Antibody Fv designs against a Lachnospiraceae Ryr domain protein

A loop tyrosine, held by the antibody through both its backbone and its ring, is the landmark of this site. Beside its loop runs a helix with a small hydrophobic patch among charged side chains. The target is a ryanodine receptor Ryr domain-containing protein from Lachnospiraceae, possibly just one domain of it. All structures and binding outcomes here are computer predictions, with nothing measured.

Target sequence: MVEKETEKLSDNMWKDLEQIAENVHNAWAQERLRQGWRYGSIYDRTDKTHPSLIPYGDLTELEKQVDRETALQVIRSLIRLGYRIEKE

Starting Fv: VH: EVQLVQSGAEVKKPGESLKISCKGSGYDFDDYLIGWVRQMPGKGLEWMGVIWPRYSQTRYSPSFQGQVTISADKSISTAYLQWSSLKASDTAMYYCARENLLTLLGKDDEYEEVWGKGTTVTVSS VL: QSVLTQPPSASGTPGQRVTISCSGSSSNFFIYGLYWYQQLPGTAPKLFIYRINERASGVPDRFSGSKSGTSASLAISGLRSEDEADYYCAALDKKLGVGVFGTGTKVTVL

Predicted starting complex, target first:
């Protein structure tokens, strides 16, 4: 059962989730910057401004939770595909 | 097809408890937020709160904190809105809506919302 | 508390342009964009505009959104009788992590 296997992720992976979430954020931010987006206090597609184009540590908990969920979805996908994930 | 099916209309008296439901189908229930919206007769829309079922994380608008309980049972893909003691002022239409947090934060290019048809709650003596 | 303020009503004749404003008392409501919903009598709200100026699927292009400072606007060009409805702006409150609806505007087609 995918949900049950996900619930058994190692304590080390849960502990590391924040670092993985930061990398998710950084990858998203780098791609937005490459496309010409910049920081702006208000989202605007025409001006290409996004309020989340700031360091991960300055994000709200709601914003960080999105990155954590993205990281978890990648991990869950690997488990569904039959990978075993262990930290050395 | 993605659907939110809400429980049927309720007629209650002040002081009674009530739990109404919102069942999601056609998608992975844990991946999306479920929000609850109140509309009192002849009045506007009010967000009451939201739950992320995977984490059992709830957030309430200040007017509703401590007034209702939002919960979910992931095993049956169902979110709940619950009162321990109804008041006449709880008479309203209650909608549930599915939201994707990525799209709310402008991190996804496509946006689709799904709404239930609503549950009418009437509280009268 | 809801802090997104809309005029209570707006009206026009068929073919006219109607504009509805939405003003926030706090800058944290507009950070992730602003949304507009149409609610026909007896139905659930329907998303028309997301993130300031992006139309939801199936929404006619006579509906448009814009912003200026701390205010957002919904414009309905070429007003039609089927546009008679209640319209709500909405935003995510960054601090609370929950949505907020505006006070609502009843649009009447004369």
């Amino acid at each position: 059962m995918v949900e049950k296997e996900t619930e058994k992720l190692s304590d080390n992976m849960w502990k590391d989730l924040e670092q993985i979430a930061e990398n998710v954020h950084n990858a998203w931010a780098q791609e937005r910057l490459r496309q010409g987006w910049r920081y702006g206090s208000i989202y605007d597609r025409t001006d290409k401004t996004h309020p989340s184009l700031i360091p991960y540590g300055d994000l709200t908990e709601l914003e960080k939770q999105v990155d954590r969920e993205t990281a978890l979805q990648v991990i869950r996908s690997l488990i569904r595909l039959g990978y075993r994930i262990e930290k050395e | 097809e993605v659907q939110l099916v809400q429980s049927g209309a309720e007629v209650k008296k002040p002081g009674e408890s009530l739990k109404i439901s919102c069942k999601g189908s056609g998608y992975d229930f844990d991946d999306y937020l479920i929000g609850w919206v109140r509309q009192m007769p002849g009045k506007g829309l009010e967000w009451m709160g939201v739950i992320w079922p995977r984490y059992s994380q709830t957030r309430y608008s200040p007017s509703f904190q401590g007034q209702v309980t939002i919960s979910a049972d992931k095993s049956i893909s169902t979110a709940y809105l619950q009162w321990s003691s109804l008041k006449a002022s709880d008479t309203a239409m209650y909608y549930c809506a599915r939201e994707n947090l990525l799209t709310l934060l402008g991190k996804d290019d496509e946006y689709e919302e799904v709404w239930g048809k609503g549950t009418t709650v009437t509280v009268s003596s | 508390q809801s802090v997104l303020t809309q005029p209570p009503s707006a009206s026009g004749t068929p073919g006219q342009r109607v504009t509805i404003s939405c003003s926030g008392s706090s800058s944290n409501f507009f950070i992730y964009g602003l949304y507009w919903y149409q609610q026909l009598p007896g139905t659930a709200p329907k998303l028309f505009i997301y993130r300031i100026n992006e139309r939801a699927s199936g929404v006619p292009d006579r509906f448009s959104g814009s912003k200026s400072g701390t205010s957002a606007s919904l414009a309905i060009s070429g007003l039609r009788s089927e546009d008679e409805a209640d319209y709500y702006c909405a935003a995510l409150d960054k601090k609370l992590g929950v949505g907020v609806f505006g006070t609502g505007t009843k649009v009447t087609v004369l």

Antibody residues are marked heavy or light and numbered sequentially along each chain. At the start, the light chain meets target Tyr43 and its loop, heavy CDR-H2 lies along the helix at target Glu69, and CDR-H3 reaches both regions. Each design is made from the parent, the best design so far, and compared with it.

1. Heavy Q57L/G106S with light F30L. Heavy Gly106 hydrogen-bonds through its backbone to target Arg32 and His50, while heavy Gln57 grazes target Gln65 and light Phe30 grazes target Ile42 and Tyr43. The set is predicted to be deleterious and is dropped. Heavy Ser106 rests against target Tyr43 and keeps the His50 bond, but loses the one to Arg32. A side chain may disturb this close backbone approach, though the other edits could contribute.

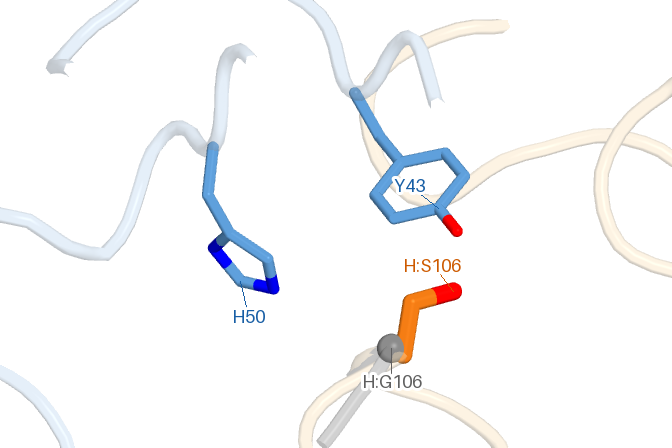
Heavy G106S near target Tyr43 and His50, with the old side chain gray, the new one orange and target residues blue. Each close-up shows one of several predicted models, with close polar atoms joined by dashes; some don't hold up in repeat predictions, and the text doesn't count them.

2. Heavy G106Y, alone, replaces the same glycine that bonds to target Arg32 and His50. It is predicted to be strongly deleterious, and the parent stays. No reliable bound structure emerges, so new contacts cannot be assigned. The likely cause is a lack of room for a ring where CDR-H3 presses against the target.

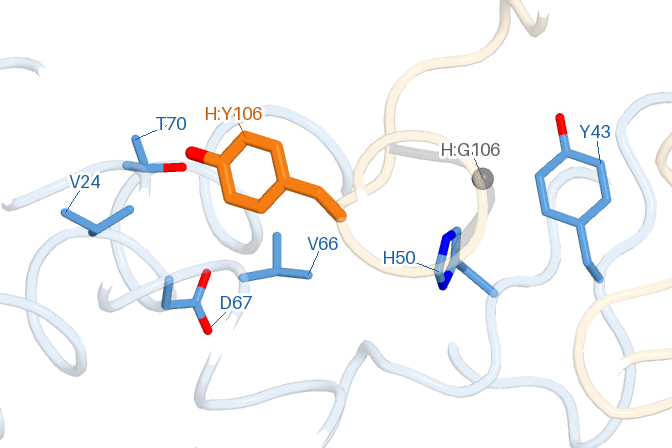
Heavy G106Y laid onto the parent's pose, among target Tyr43, His50, Val66 and Asp67.

3. Heavy L101Q changes a CDR-H3 leucine that lies against target Leu62 and Val66. The edit is predicted to be strongly deleterious and is discarded. The variant cannot be placed on the target with confidence. Plausibly, an amide beside this hydrophobic patch gives up water without finding a hydrogen-bond partner.

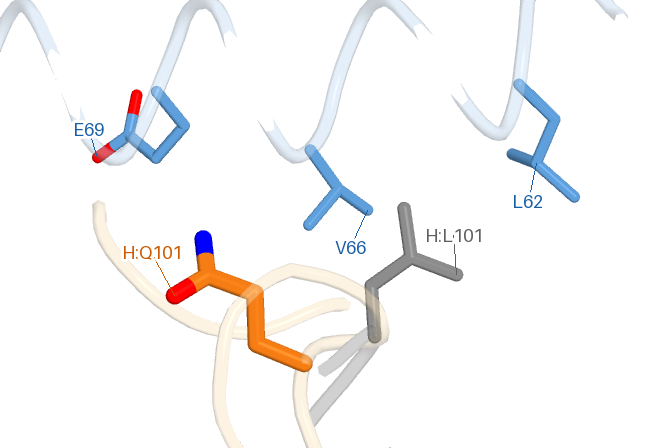
Heavy L101Q laid onto the parent's pose, with target Leu62, Val66 and Glu69.

4. Heavy Q57T with light Y32H/G97W. Light Tyr32 sits against target Pro51 and hydrogen-bonds to Glu63; heavy Gln57 and light Gly97 only brush target Gln65 and Leu62, respectively. Predicted to be deleterious, the combination is not kept. Light His32 still meets target Pro51 but loses the Glu63 bond, light Trp97 leans on target Leu62, and heavy Thr57 has no lasting contact. Heavy Arg54 also loses its packing against target Glu69. Histidine may be too short to replace the tyrosine hydroxyl, but that edit is not isolated.

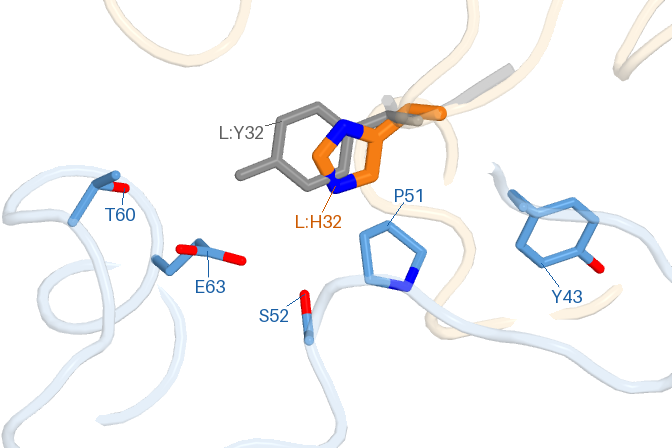
Light Y32H with target Pro51, Ser52 and Glu63.

5. Heavy D109E lengthens a CDR-H3 acid that just reaches target Arg32. The change is predicted to be neutral, so the parent stands. Heavy Glu109 forms salt bridges with target Arg32 and Arg45. Such pairs may repay little more than the cost of shedding water and fixing flexible side chains.

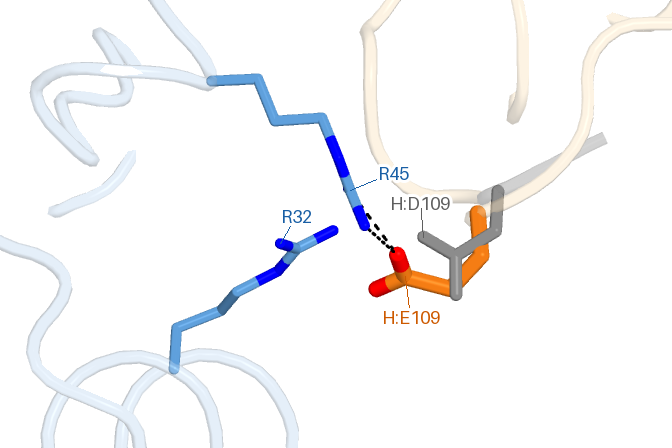
Heavy D109E with target Arg32 and Arg45.

6. Heavy Y55F/R59G with light R51Q. Heavy Tyr55 hydrogen-bonds to target Glu69 and lies against it and Leu72, heavy Arg59 skims target Leu62, and light Arg51 both touches and hydrogen-bonds to target Tyr43. Together the edits are predicted to be deleterious and are dropped. Heavy Phe55 meets target Gln65 and Leu72, and light Gln51 stays against target Tyr43, but neither keeps its hydrogen bond. Heavy Gly59 is out of contact. These losses seem to outweigh gains elsewhere, including salt bridges from heavy Asp28 and Asp31 to target Arg76.

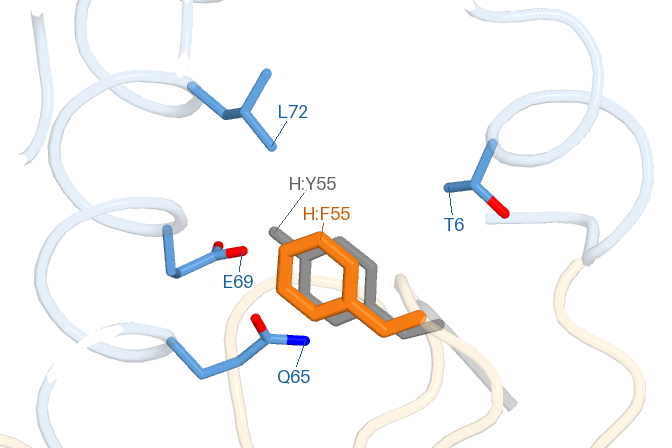
Heavy Y55F with target Gln65, Glu69 and Leu72.

7. Heavy D109E with light I31G/K94R. Light Ile31 pairs backbone to backbone with target Tyr43 and touches Pro51; heavy Asp109 and light Lys94 graze target Arg32 and Thr60, respectively. This design is predicted to be beneficial and becomes the parent. Light Arg94 forms a salt bridge with target Glu63 and bonds to the Pro51 backbone, while heavy Glu109 pairs with target Arg45. Light Gly31 gives up target Pro51 but keeps the Tyr43 bond, and light Tyr32 gains a bond to target Ser52. Since heavy D109E alone is neutral, the light edits probably matter, although their shares cannot be separated.

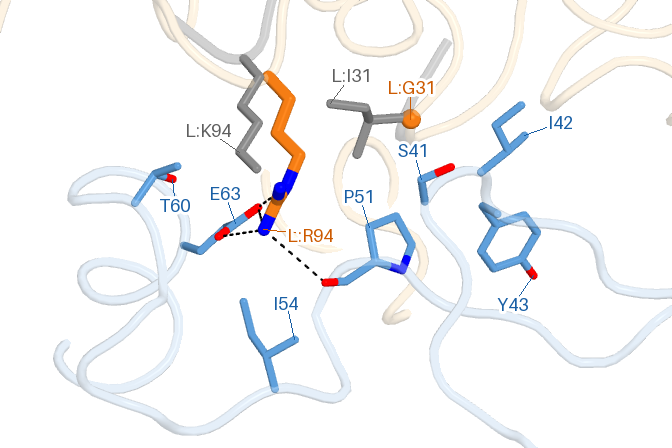
Light I31G/K94R with target Tyr43, Pro51, Thr60 and Glu63.

8. Heavy D30G/G106D with light G97D. Heavy Asp30 has no consistent partner, heavy Gly106 bonds to target Arg32 and His50, and light Gly97 brushes target Leu62. The set is predicted to be strongly deleterious and is discarded. The binding pose moves, and heavy Asp106 loses the backbone bonds. Light Asp97 bonds to target Thr60 and the Leu62 backbone, but heavy Tyr55 and Leu101 let go of target Glu69 and Leu62. Crowding at heavy 106 would fit the serine and tyrosine results, though the other edits may add to the damage.

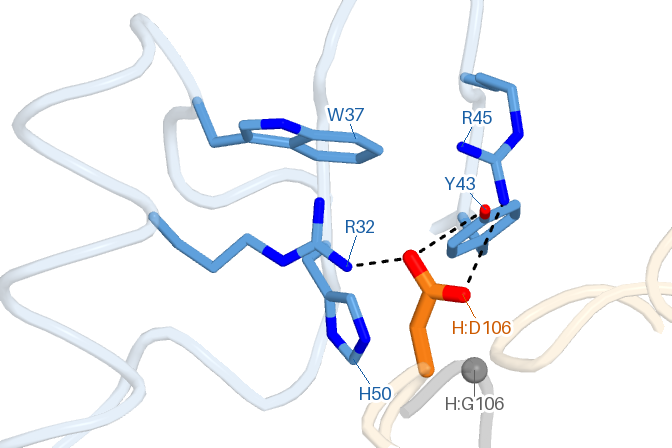
Heavy G106D with target Arg32, Tyr43, Arg45 and His50.

9. Heavy L101P replaces the leucine lying against target Leu62 and Val66. Proline is predicted to be beneficial and is carried forward. It only grazes target Val66, but heavy Trp52 now reaches target Leu62, and heavy Asp28 and Asp31 form salt bridges with target Arg76. Proline may stiffen CDR-H3 and let its neighbours settle closer, without bringing a polar group to the patch as glutamine does.

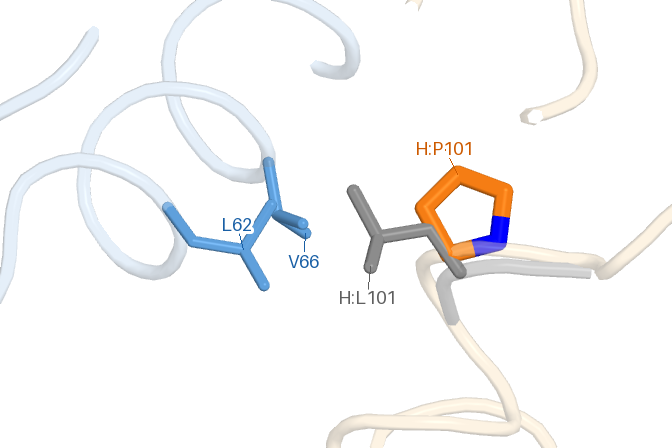
Heavy L101P with target Leu62 and Val66.

10. Heavy Y55F, now alone, removes the hydroxyl that bonds to target Glu69 from a ring lying along Gln65, Glu69 and Leu72. The edit is predicted to be neutral and is not adopted. Heavy Phe55 retains the ring contacts, so the hydrogen bond appears dispensable. This hints that the companion edits account for design 6, although the parent differs.

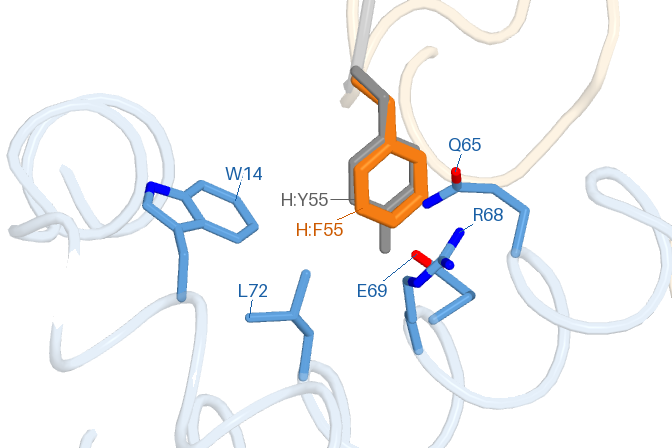
Heavy Y55F with target Gln65, Arg68, Glu69 and Leu72.

11. Heavy K107R alters a CDR-H3 lysine that lies against target Trp28 and pairs with Asp67. With the swap predicted to be neutral, lysine stays. Arginine makes the same contacts, while heavy Asp31 loses its bridge to target Arg76. Either long, positive side chain seems able to run along the ring and reach the acid.

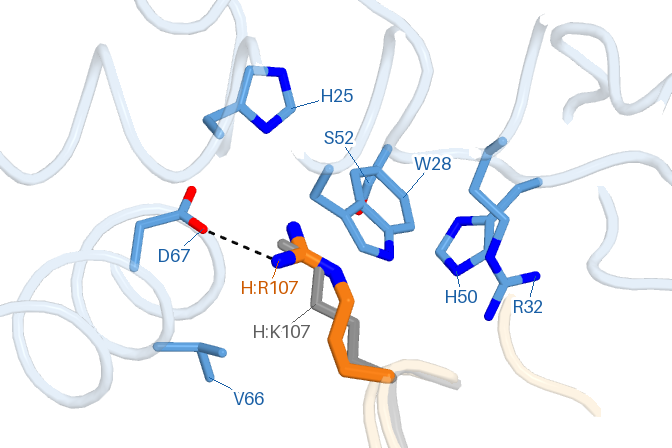
Heavy K107R with target Trp28, Arg32 and Asp67.

12. Heavy L102Y changes a CDR-H3 leucine that touches target Val66. It is predicted to be beneficial, and this design is the new parent. Heavy Tyr102 covers target Val66 and Glu69 and hydrogen-bonds to the Thr70 side chain and the backbone of Val66 and Thr70. The larger ring with a polar tip probably anchors the loop to the helix, outweighing the lost bridge between heavy Asp31 and target Arg76.

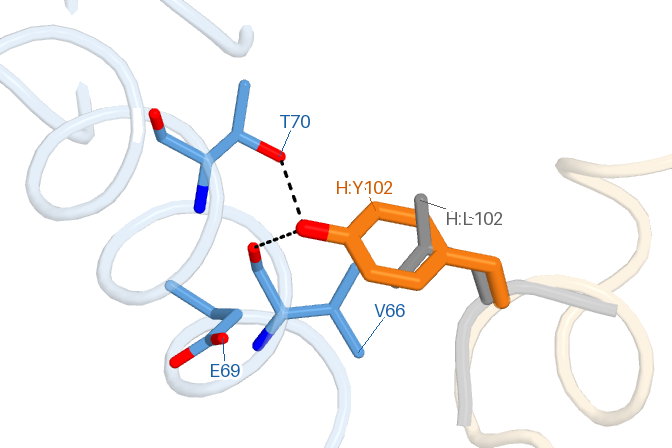
Heavy L102Y with target Val66, Glu69 and Thr70.

13. Light G31S adds a side chain where CDR-L1 pairs with the backbone of target Tyr43. Serine is predicted to be neutral, and glycine remains. The pairing survives and a bond to the target Ser41 backbone appears, while light Tyr32 loses its packing against target Glu63. Isoleucine, glycine and serine all keep the backbone pairing, which is probably this position's main job.

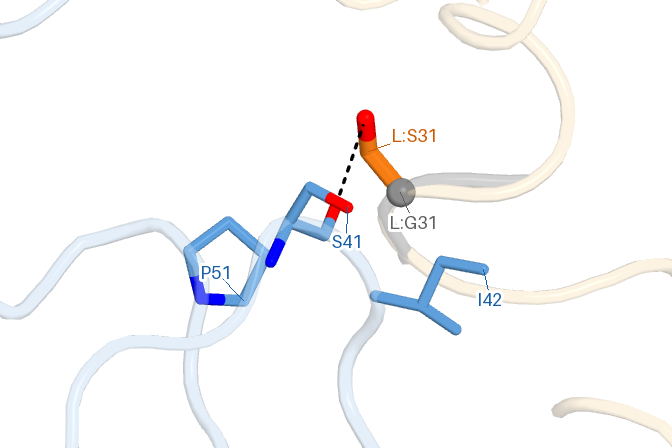
Light G31S with target Ser41, Ile42 and Pro51.

14. Heavy D28L replaces a CDR-H1 acid that now only skims target Val2 and Arg76. The result is predicted to be neutral, leaving the parent unchanged. Heavy Leu28 finds no lasting partner, suggesting that this rim position offers no hydrophobic surface within reach.

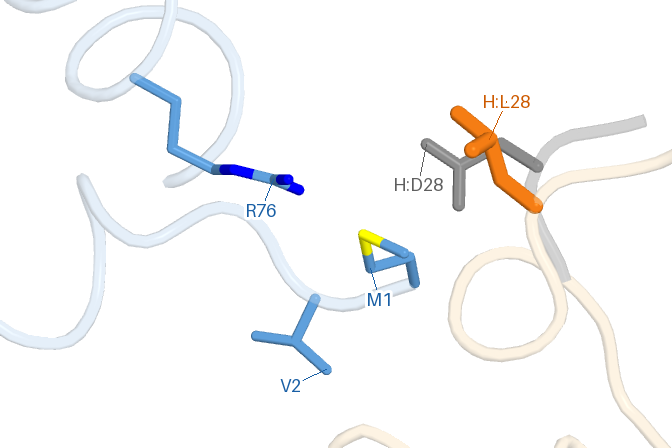
Heavy D28L with target Met1, Val2 and Arg76.

15. Light R94W replaces the CDR-L3 arginine that lies against target Pro51 and Thr60 and pairs with Glu63. Tryptophan is predicted to be strongly deleterious and is rejected. Of those partners it keeps only target Thr60. The site likely needs arginine's reach and charge, which also supports a role for light K94R in design 7.

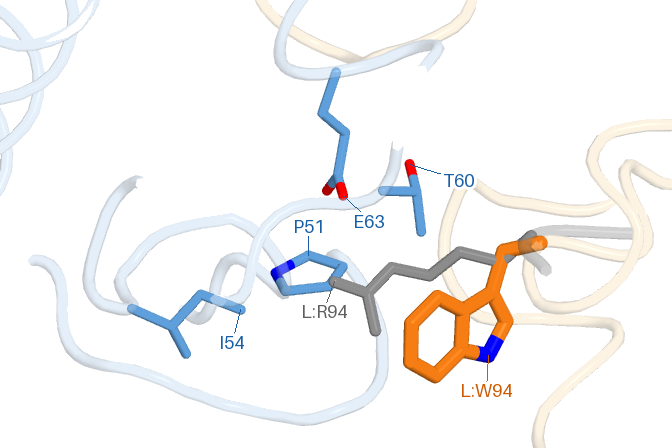
Light R94W with target Pro51, Ile54, Thr60 and Glu63.

16. Heavy D28F puts a ring in place of the aspartate near target Val2 and Arg76. It is predicted to be neutral and is not kept. Like leucine, phenylalanine makes no persistent contact, so the position appears to contribute little.

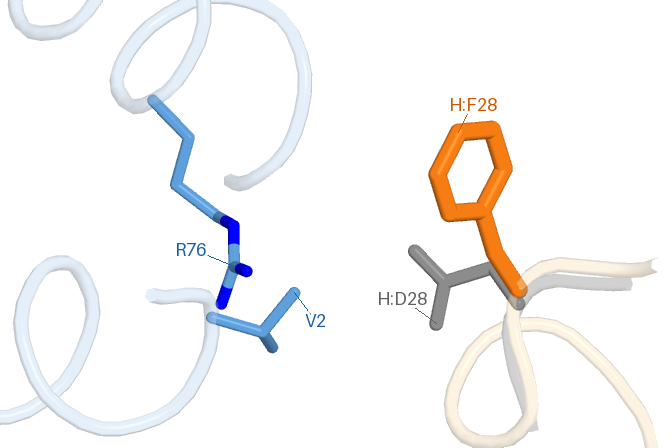
Heavy D28F with target Val2 and Arg76.

17. Heavy D30S changes a CDR-H1 acid sitting near another acid, target Glu3. The edit is predicted to be neutral, and the parent stands. Heavy Ser30 removes the like-charge pairing and makes no stable contact. Water probably screens the repulsion at this edge, leaving little to gain.

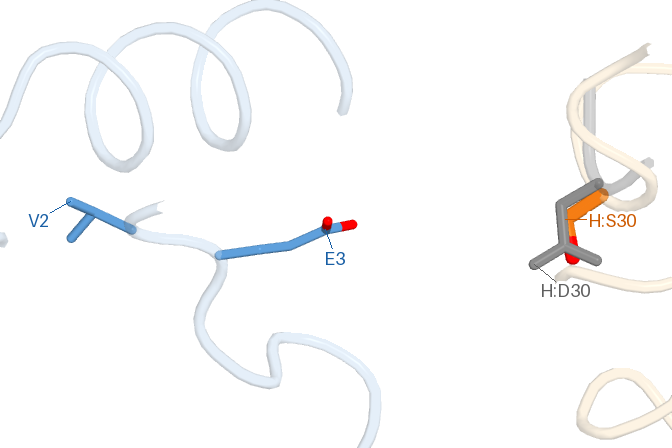
Heavy D30S with target Val2 and Glu3.

18. Heavy Y55T replaces the tyrosine that rests on target Gln65 and Leu72 and bonds to Glu69. Threonine is predicted to be deleterious and is dropped. It only brushes target Gln65 and Glu69, and heavy Arg54, Gln57 and Tyr102 also lose contacts with the helix. Given that phenylalanine is tolerated, the ring seems to be what matters, both covering the helix and supporting its neighbours.

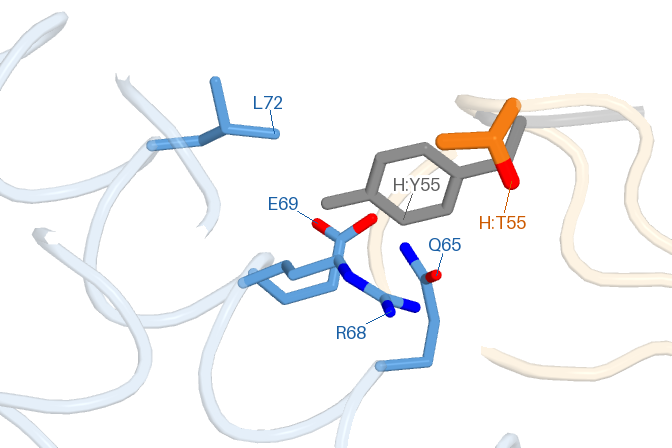
Heavy Y55T with target Gln65, Arg68, Glu69 and Leu72.

The best overall is design 12, which carries heavy L101P/L102Y/D109E and light I31G/K94R. Its predicted binding is far better than that of the starting Fv, and its interface is modelled with confidence.

Final Fv: VH: EVQLVQSGAEVKKPGESLKISCKGSGYDFDDYLIGWVRQMPGKGLEWMGVIWPRYSQTRYSPSFQGQVTISADKSISTAYLQWSSLKASDTAMYYCARENPYTLLGKDEEYEEVWGKGTTVTVSS VL: QSVLTQPPSASGTPGQRVTISCSGSSSNFFGYGLYWYQQLPGTAPKLFIYRINERASGVPDRFSGSKSGTSASLAISGLRSEDEADYYCAALDRKLGVGVFGTGTKVTVL

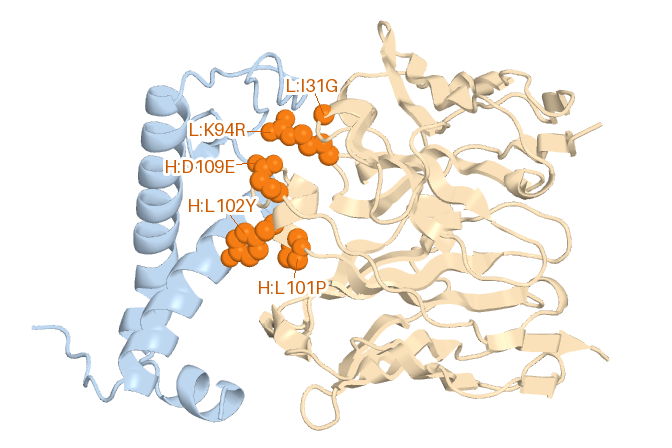
The whole final complex, with the target pale blue, the antibody pale orange and side chains that differ from the start as orange spheres.

Along the target helix from Leu62 to Leu72, the predictions favor aromatic cover: tyrosine at heavy 102, bonded to target Thr70, and tyrosine or phenylalanine at heavy 55. Proline is preferred at heavy 101. Heavy Trp52 and Leu105 also cover the hydrophobic patch, though neither is varied. Facing the target's acids, the predictions favor arginine at light 94 and probably tyrosine at light 32 for Glu63, and accept lysine or arginine at heavy 107 for Asp67. Backbone bonds hold the target loop, from glycine at heavy 106 to His50 and from light 31, where glycine or serine serves, to Tyr43.

The changes to avoid, by these predictions, are a side chain at heavy 106, a polar amide at heavy 101, loss of the ring at heavy 55 and a bulky uncharged residue at light 94. Edits at heavy 28 and 30 on the rim, or extra salt bridges from heavy 109 alone, are expected to change binding little.